Student: The target is a secreted protein from Actinomycetes: MRKVTRLRRLGLVSAAVALGLATTPVAAYADGYDTPRSATVDGAGSTYAAGKAAAEQRARAAVLAVGHDCTPGQYDTFLTYMSPGGGTWVFRSTHQAMCVD
The starting binder is a nanobody: QVQLVESGGGLVQPGGSLRLSCVASGFTISDYIMNWFRQAPGKEREFVAGVMRRPDDTYYADSVKGRFTVSRDDAKNTVYLQMNSLKPEDTGVYYCKRERLGGSGNLWGQGTQVTVSS

Predicted structure:
Amino acid sequence: MRKVTRLRRLGLVSAAVALGLATTPVAAYADGYDTPRSATVDGAGSTYAAGKAAAEQRARAAVLAVGHDCTPGQYDTFLTYMSPGGGTWVFRSTHQAMCVD
Amino acid sequence: QVQLVESGGGLVQPGGSLRLSCVASGFTISDYIMNWFRQAPGKEREFVAGVMRRPDDTYYADSVKGRFTVSRDDAKNTVYLQMNSLKPEDTGVYYCKRERLGGSGNLWGQGTQVTVSS
Repeated sequence: MRKVTRLRRLGLVSAAVALGLATTPVAAYADGYDTPRSATVDGAGSTYAAGKAAAEQRARAAVLAVGHDCTPGQYDTFLTYMSPGGGTWVFRSTHQAMCVD
Repeated sequence: QVQLVESGGGLVQPGGSLRLSCVASGFTISDYIMNWFRQAPGKEREFVAGVMRRPDDTYYADSVKGRFTVSRDDAKNTVYLQMNSLKPEDTGVYYCKRERLGGSGNLWGQGTQVTVSS
């Protein structure tokens, strides 16, 4: 466990706030983002994009159900099923992030 | 060297036709789902058409159904996209992608430009 926690906030803060500072470089993800969490979840949709997004959104939700505050992390997402006629697209997504416990 | 190379793109008038090819090297496509995607300027890549391992298992985005036909020729290690009745909305870079159900063997081609304009 370790480390620096405030970096994340600057990276996502609106440009309007950042305008006048150009000064203190924001450190990496701040202290407390030290616990790795992952979840693997299926998701489905009526299109390729919708199915992929559903799987990734559900995997993120599963990670956040355990770790309440987490980095954006990464996704490894694969097609697992496509119905005849293409009306249902199922993906499996593994989401990994670093979280504050 | 494992790669996918698309060809057959170009400039065509509305209502025209083009046939794209996607040639695989360094692996055989017989084990993969082969999909076509496209990307218009300023937009994300969107699914266009795909074919499962069985050649008659084909799938299309609603915007192209009835106009586009995907096919595979595993003996030539090649996937095709026949595009008929082309519209300006079909303009974009077309990519071939290999996918495997439940696997991490995804691979994109480099793309071929299709421009539908008067």
All structures here are modelled, and each effect rests on how a structure prediction model rates the interface, not on a measurement. The first candidate is Y59E/G103L. Tyr59, in the binder's CDR2, packs against the target's Met82, Gly85 and Gly86, while Gly103, in CDR3, only grazes the target's Phe78. Can Y59E/G103L be regarded as beneficial for engagement of the target?

Tutor: No, the pair is predicted to be detrimental, so the starting design remains the incumbent. The model can't place the altered interface with confidence, so there are no new contacts to read. A plausible reason is that Glu59 puts a charge where an aromatic ring had been resting on Met82. Because G103L came along too, the blame can't be assigned.

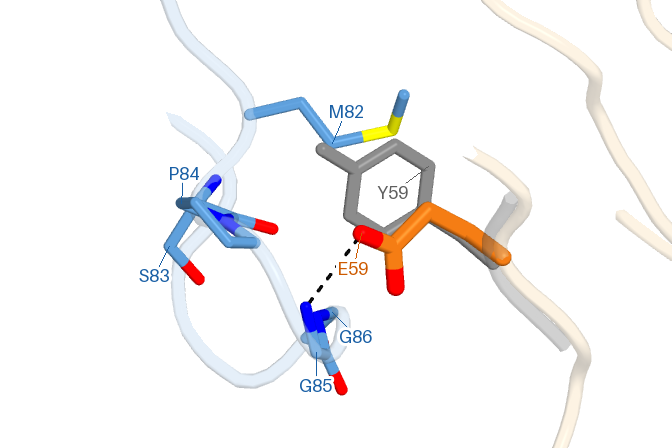
Close-up of Y59E, with the old side chain in gray, the new one in orange and the target's Met82, Ser83, Pro84, Gly85 and Gly86 in blue. These views use one predicted model apiece and draw its polar contacts as dashes; the description keeps to bonds found in a majority of the models.

Student: Next is M52Q/L101Y/G102I. In the incumbent, Met52 of CDR2 packs on the target's Met82. In CDR3, Leu101 packs on Leu79 and Thr80 of a target strand, and Gly102 shares a backbone-to-backbone hydrogen bond with Leu79. Is this variant a stronger binder?

Tutor: No, it's predicted to be a weaker one, and the incumbent stays. Again the pose is too uncertain to say what the new side chains touch. Glutamine is more polar than methionine and may suit the greasy Met82 less well, but three mutations changed at once and none can be singled out.

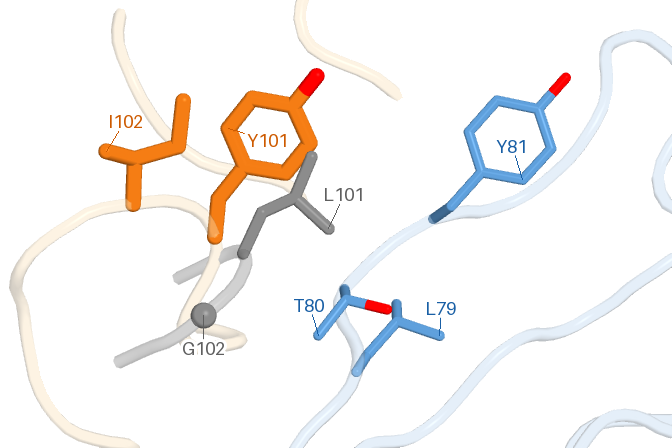
Close-up of L101Y and G102I beside the target's Leu79, Thr80 and Tyr81.

Student: Now three neighbors in CDR3: G102Y/G103M/S104N. Gly102 has its backbone bond to the target's Leu79, Gly103 grazes Phe78, and Ser104 has no lasting contact. What would you expect if these were applied to the binder and then tested against the target?

Tutor: Expect weaker binding, going by the prediction; the incumbent is unchanged. The variant's interface isn't modelled reliably, so the contacts give no explanation. All we can say is that this stretch doesn't tolerate the three changes together.

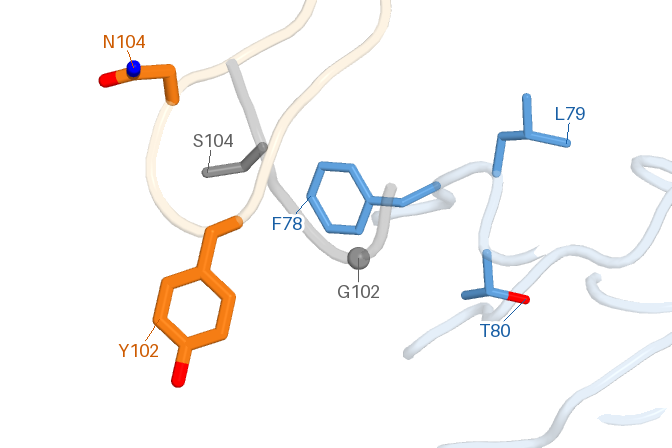
Close-up of G102Y and S104N, laid onto the earlier design's pose, near the target's Phe78, Leu79 and Thr80.

Student: The next candidate is R53E/Y59F/G103E. Arg53, in CDR2, has no steady contact with the target. Tyr59 packs on the target's Met82, Gly85 and Gly86, and Gly103 just grazes Phe78. Give me a call: keep, cut, or indifferent?

Tutor: Keep; binding is predicted to improve, and this becomes the incumbent. Phe59 now packs on Met82 and Trp89 of the target. Glu53 still touches nothing steadily, and Glu103 still only grazes Phe78. The unchanged Ser104 gains a hydrogen bond to the target's Asp76, which may help. The three mutations can't be ranked against each other.

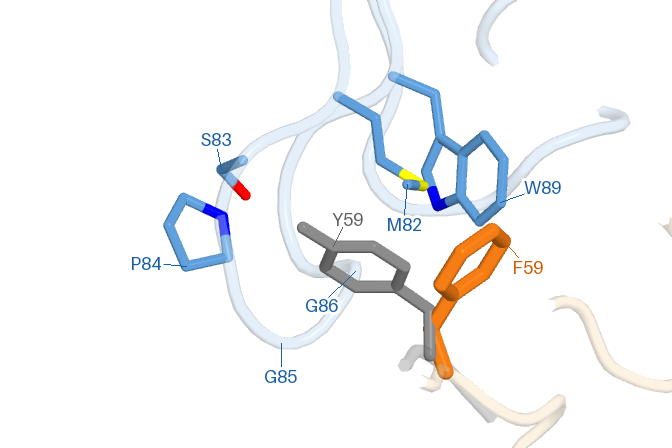
Close-up of Y59F with the target's Met82, Ser83, Pro84, Gly85, Gly86 and Trp89.

Student: On that new incumbent, consider E99L. Glu99, in CDR3, both hydrogen-bonds to and packs on Tyr48, which lies in a target helix. Should I expect E99L to leave binding to the target intact, or change it?

Tutor: Change it, and much for the worse, by prediction. The incumbent stays. No trustworthy pose comes back for Leu99. Since this is a single mutation, the loss belongs to position 99: leucine has neither glutamate's charge nor a side chain that can hydrogen-bond to Tyr48, which probably explains it.

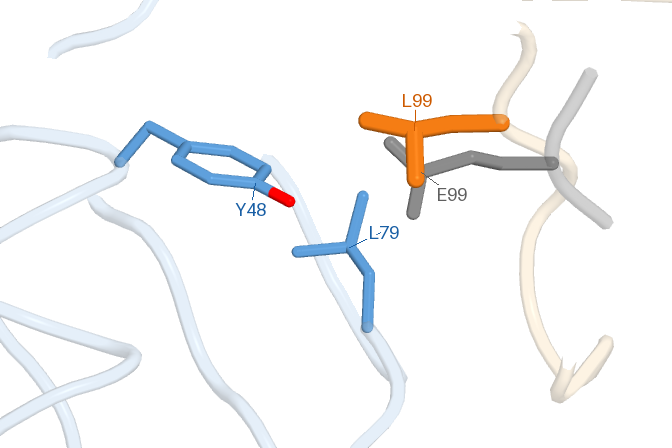
Close-up of E99L with the target's Tyr48 and Leu79.

Student: S104D is also a single change in CDR3. In the incumbent, Ser104 hydrogen-bonds to the target's Asp76 and packs on its Phe78. Can S104D be regarded as beneficial for engagement of the target?

Tutor: No, it is predicted to be strongly detrimental, and the incumbent holds. The model loses confidence in the placement of Asp104. The likely reason is charge: an aspartate would face the target's own aspartate, and like charges repel.

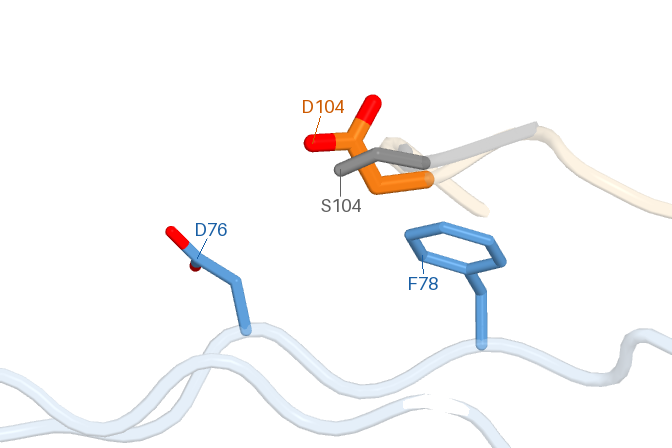
Close-up of S104D with the target's Asp76 and Phe78.

Student: What about G102F? Gly102 offers the target only its backbone, bonded to the backbone of Leu79. Is the G102F variant a stronger binder?

Tutor: No, it's predicted to bind about as well, so it isn't carried forward. Phe102 keeps the backbone bond to Leu79 and adds packing on the target's Phe78 and Thr80. Those extra contacts bring no predicted gain; perhaps the backbone bond is what matters most here.

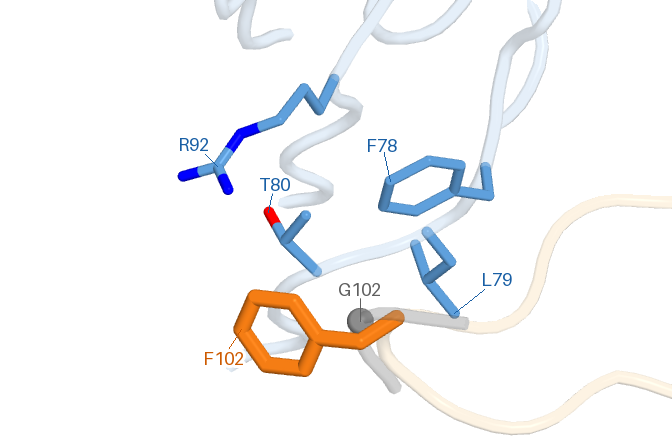
Close-up of G102F with the target's Phe78, Leu79, Thr80 and Arg92.

Student: Next, P55R/L101F. Pro55, in CDR2, has no steady target contact, and Leu101 packs on the target's Leu79 and Thr80. What would you expect if both were applied to the binder and then tested against the target?

Tutor: Expect stronger binding, probably; this is the new incumbent. Phe101 reaches further along the target strand, packing on Leu79, Thr80, Tyr81 and Met82. Arg55 still has no steady contact, and Phe59 loses its packing on Trp89. The larger hydrophobic ring at 101 is the likelier source of the gain, though the pair was never split.

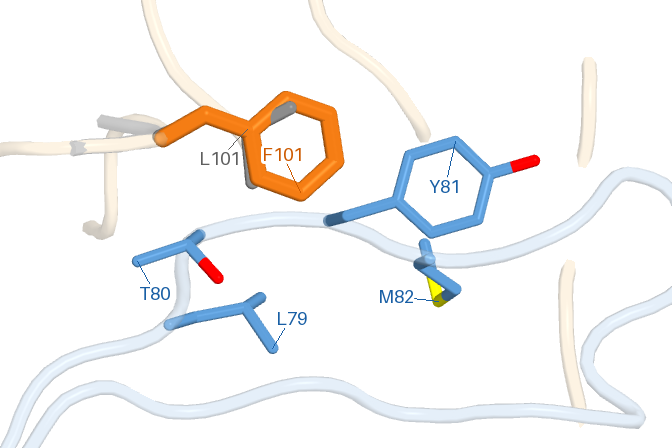
Close-up of L101F with the target's Leu79, Thr80, Tyr81 and Met82.

Student: Then F59W/F101D/G102D. Phe59 packs on the target's Met82, Gly85 and Gly86, Phe101 covers Leu79 through Met82, and Gly102 has its backbone bond to Leu79. Keep, cut, or indifferent?

Tutor: Cut; binding is predicted to worsen badly, and the incumbent remains. None of the three new side chains can be placed reliably. Asp101 would put a charge against a largely hydrophobic stretch of the target, a likely problem, but the separate costs of Trp59 and Asp102 stay unknown.

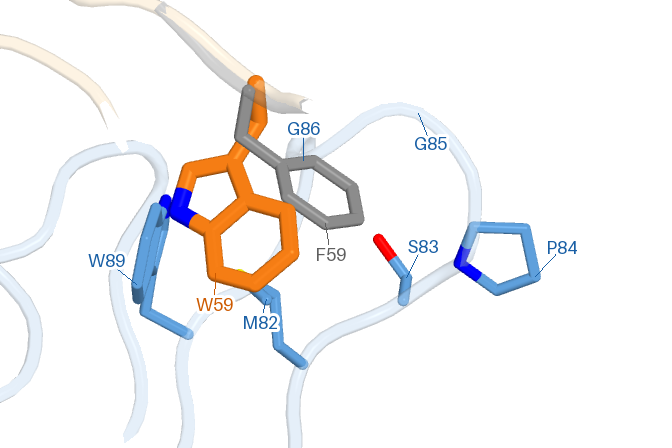
Close-up of F59W, laid onto the earlier design's pose, near the target's Met82, Ser83, Pro84, Gly85, Gly86 and Trp89.

Student: Back to Gly102 alone, with G102H. The glycine still has just its backbone bond to the target's Leu79. Should I expect G102H to leave binding to the target intact, or change it?

Tutor: Leave it intact, according to the prediction, so the incumbent is kept. His102 retains the backbone bond, and its side chain packs on Thr80 and hydrogen-bonds to that residue's backbone. As with phenylalanine, added contacts at 102 don't translate into a better prediction.

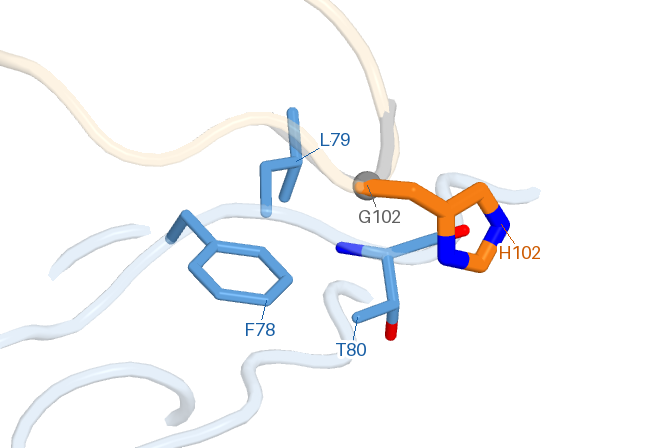
Close-up of G102H with the target's Phe78, Leu79 and Thr80.

Student: Now F101Y, which adds a single hydroxyl to the ring packed along the target's Leu79, Thr80, Tyr81 and Met82. Can F101Y be regarded as beneficial for engagement of the target?

Tutor: No, it is predicted to be detrimental, and the incumbent stays. That is surprising from the contacts: Tyr101 keeps all four neighbors and its side chain gains a hydrogen bond to the backbone of Met82. Meanwhile Phe59 swaps Gly85 and Gly86 for Trp89. Perhaps burying a polar hydroxyl costs more than the new bond returns.

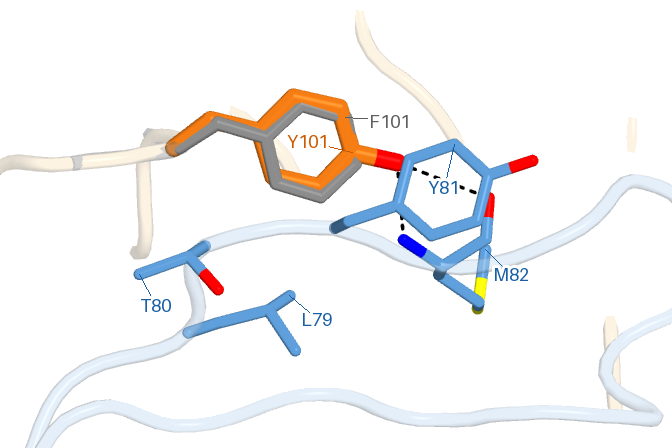
Close-up of F101Y with the target's Leu79, Thr80, Tyr81 and Met82.

Student: E99Q revisits Glu99, which hydrogen-bonds to and packs on the target's Tyr48. Glutamine is nearly the same size but uncharged. Is the E99Q variant a stronger binder?

Tutor: No, it's predicted to be a far weaker one; the incumbent holds. The pose of Gln99 isn't reliable. Glutamine can still hydrogen-bond, so polarity alone seems insufficient. The negative charge is the feature lost both here and with leucine, which makes it the likely requirement.

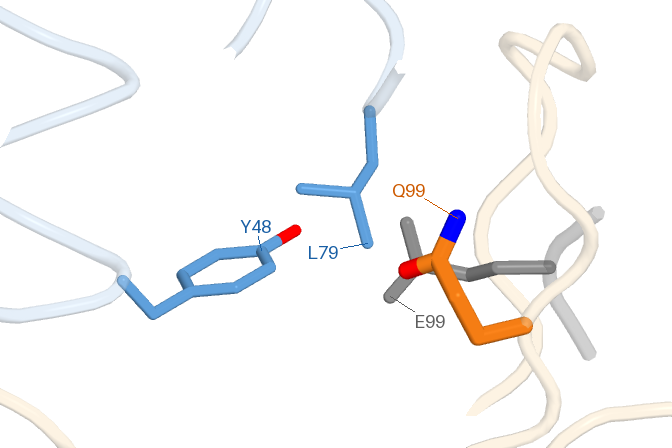
Close-up of E99Q with the target's Tyr48 and Leu79.

Student: F59Y would restore the tyrosine of the starting design. Phe59 currently packs on the target's Met82, Gly85 and Gly86. What would you expect if F59Y were applied to the binder and then tested against the target?

Tutor: Expect stronger binding, probably; F59Y enters the incumbent. Tyr59 packs on Met82, Gly85 and Trp89, giving up Gly86. That exchange is modest and doesn't clearly explain the gain. It does suggest that Y59F wasn't what helped earlier, although the surrounding design has changed since.

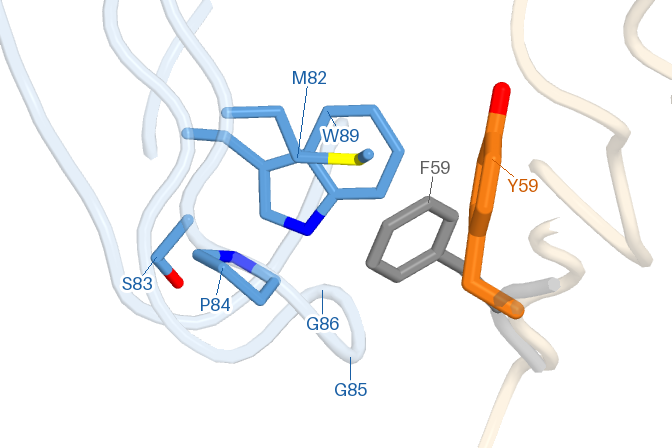
Close-up of F59Y with the target's Met82, Ser83, Pro84, Gly85, Gly86 and Trp89.

Student: Next, Y59F/F101L/G102H. Tyr59 packs on the target's Met82, Gly85 and Trp89, Phe101 on Leu79 through Met82, and Gly102 has its backbone bond to Leu79. Keep, cut, or indifferent?

Tutor: Cut; binding is predicted to worsen, and the incumbent stays. Phe59 touches Met82, Gly85, Gly86 and Trp89, and His102 makes the same Thr80 contacts as before. Ile33 of the binder also gains packing on Met82. Leu101, however, reaches only Leu79 and Thr80. That shorter reach may be the cost, but the mutations are mixed.

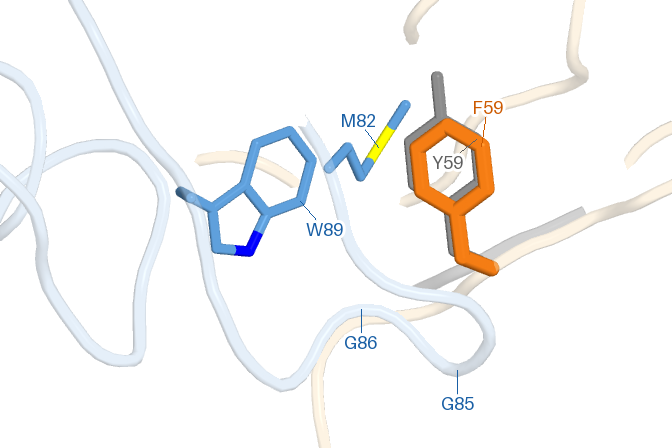
Close-up of Y59F with the target's Met82, Gly85, Gly86 and Trp89.

Student: M52L/F101R comes next. Met52 packs on the target's Met82, and Phe101 lies along Leu79, Thr80, Tyr81 and Met82. Should I expect it to leave binding to the target intact, or change it?

Tutor: Change it, and greatly for the worse, by prediction. The incumbent is retained. Leu52 still packs on Met82, whereas Arg101 merely skims the strand that Phe101 covered. A positive charge is a poor match for that hydrophobic surface, so Arg101 is the likelier culprit, though not a proven one.

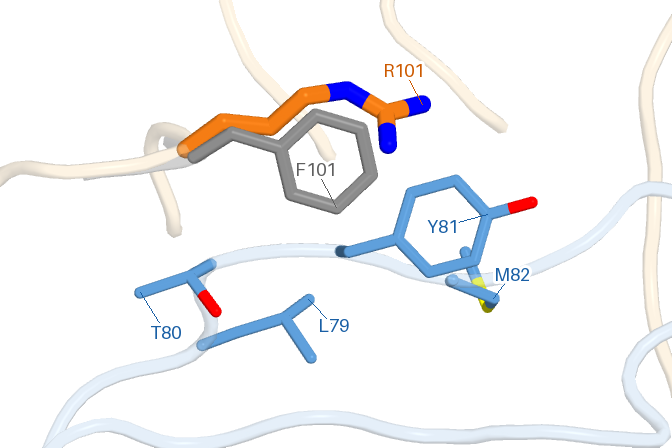
Close-up of F101R with the target's Leu79, Thr80, Tyr81 and Met82.

Student: And F101L/G102H, this time with Tyr59 left alone? Phe101 and Gly102 have the same target contacts as in the last question. Can the pair be regarded as beneficial for engagement of the target?

Tutor: No, it is predicted to be detrimental, so the incumbent stands. Leu101 loses Tyr81 and Met82, while His102 keeps the Leu79 backbone bond and gains its Thr80 contacts. G102H alone was neutral in an earlier incumbent, so the smaller side chain at 101 probably carries the loss.

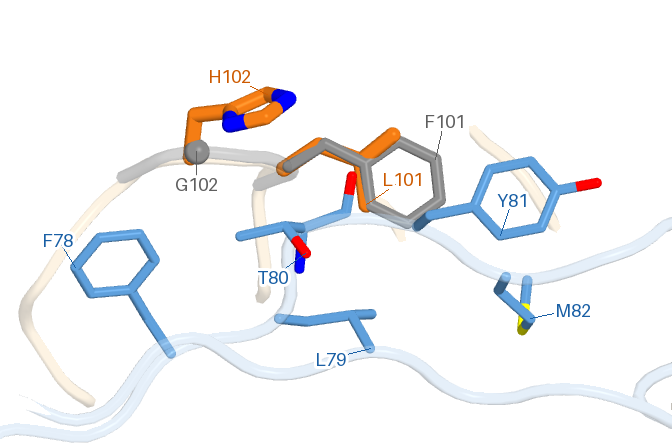
Close-up of F101L and G102H with the target's Phe78, Leu79, Thr80, Tyr81 and Met82.

Student: Which design is the overall best, then?

Tutor: The incumbent that took in F59Y. Against the starting design it carries R53E, P55R, L101F and G103E, with Tyr59 back in place. It is predicted to bind far better than the start, with moderate confidence in its modelled interface.
Final design: QVQLVESGGGLVQPGGSLRLSCVASGFTISDYIMNWFRQAPGKEREFVAGVMERRDDTYYADSVKGRFTVSRDDAKNTVYLQMNSLKPEDTGVYYCKRERFGESGNLWGQGTQVTVSS

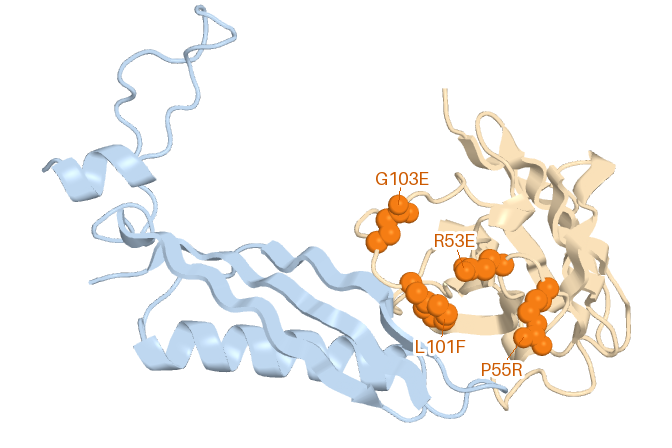
The whole final complex, with the target in pale blue, the binder in pale orange and the side chains that differ from the start as orange spheres.

Student: So what does this target want from a binder?

Tutor: The predictions favor a large, purely hydrophobic ring at binder position 101, lying along the target's Leu79 to Met82. Tyrosine is worse there, leucine appears too small, and charged residues came with heavy losses. Position 99 wants glutamate facing the target's Tyr48; neither leucine nor glutamine replaces it. Position 104 suits a small, uncharged serine beside Asp76, and aspartate should be avoided.

At 59, an aromatic side chain fits near Met82 and Trp89, with tyrosine favored over phenylalanine in the later design. Glutamate and tryptophan appeared only in losing combinations. Position 52 suits a hydrophobic side chain against Met82; leucine keeps that contact, but its own effect is untested. Position 102 mainly supplies a backbone bond to Leu79, and phenylalanine or histidine there is tolerated without benefit. The framework's Phe37 and Phe47, packing on Tyr48 and, for Phe47, Trp89 as well, were never varied, nor was Lys97, which hydrogen-bonds to Tyr48. Leaving them alone is the cautious choice. The changes at 53, 55 and 103 came along with improvements, but their individual worth remains unknown.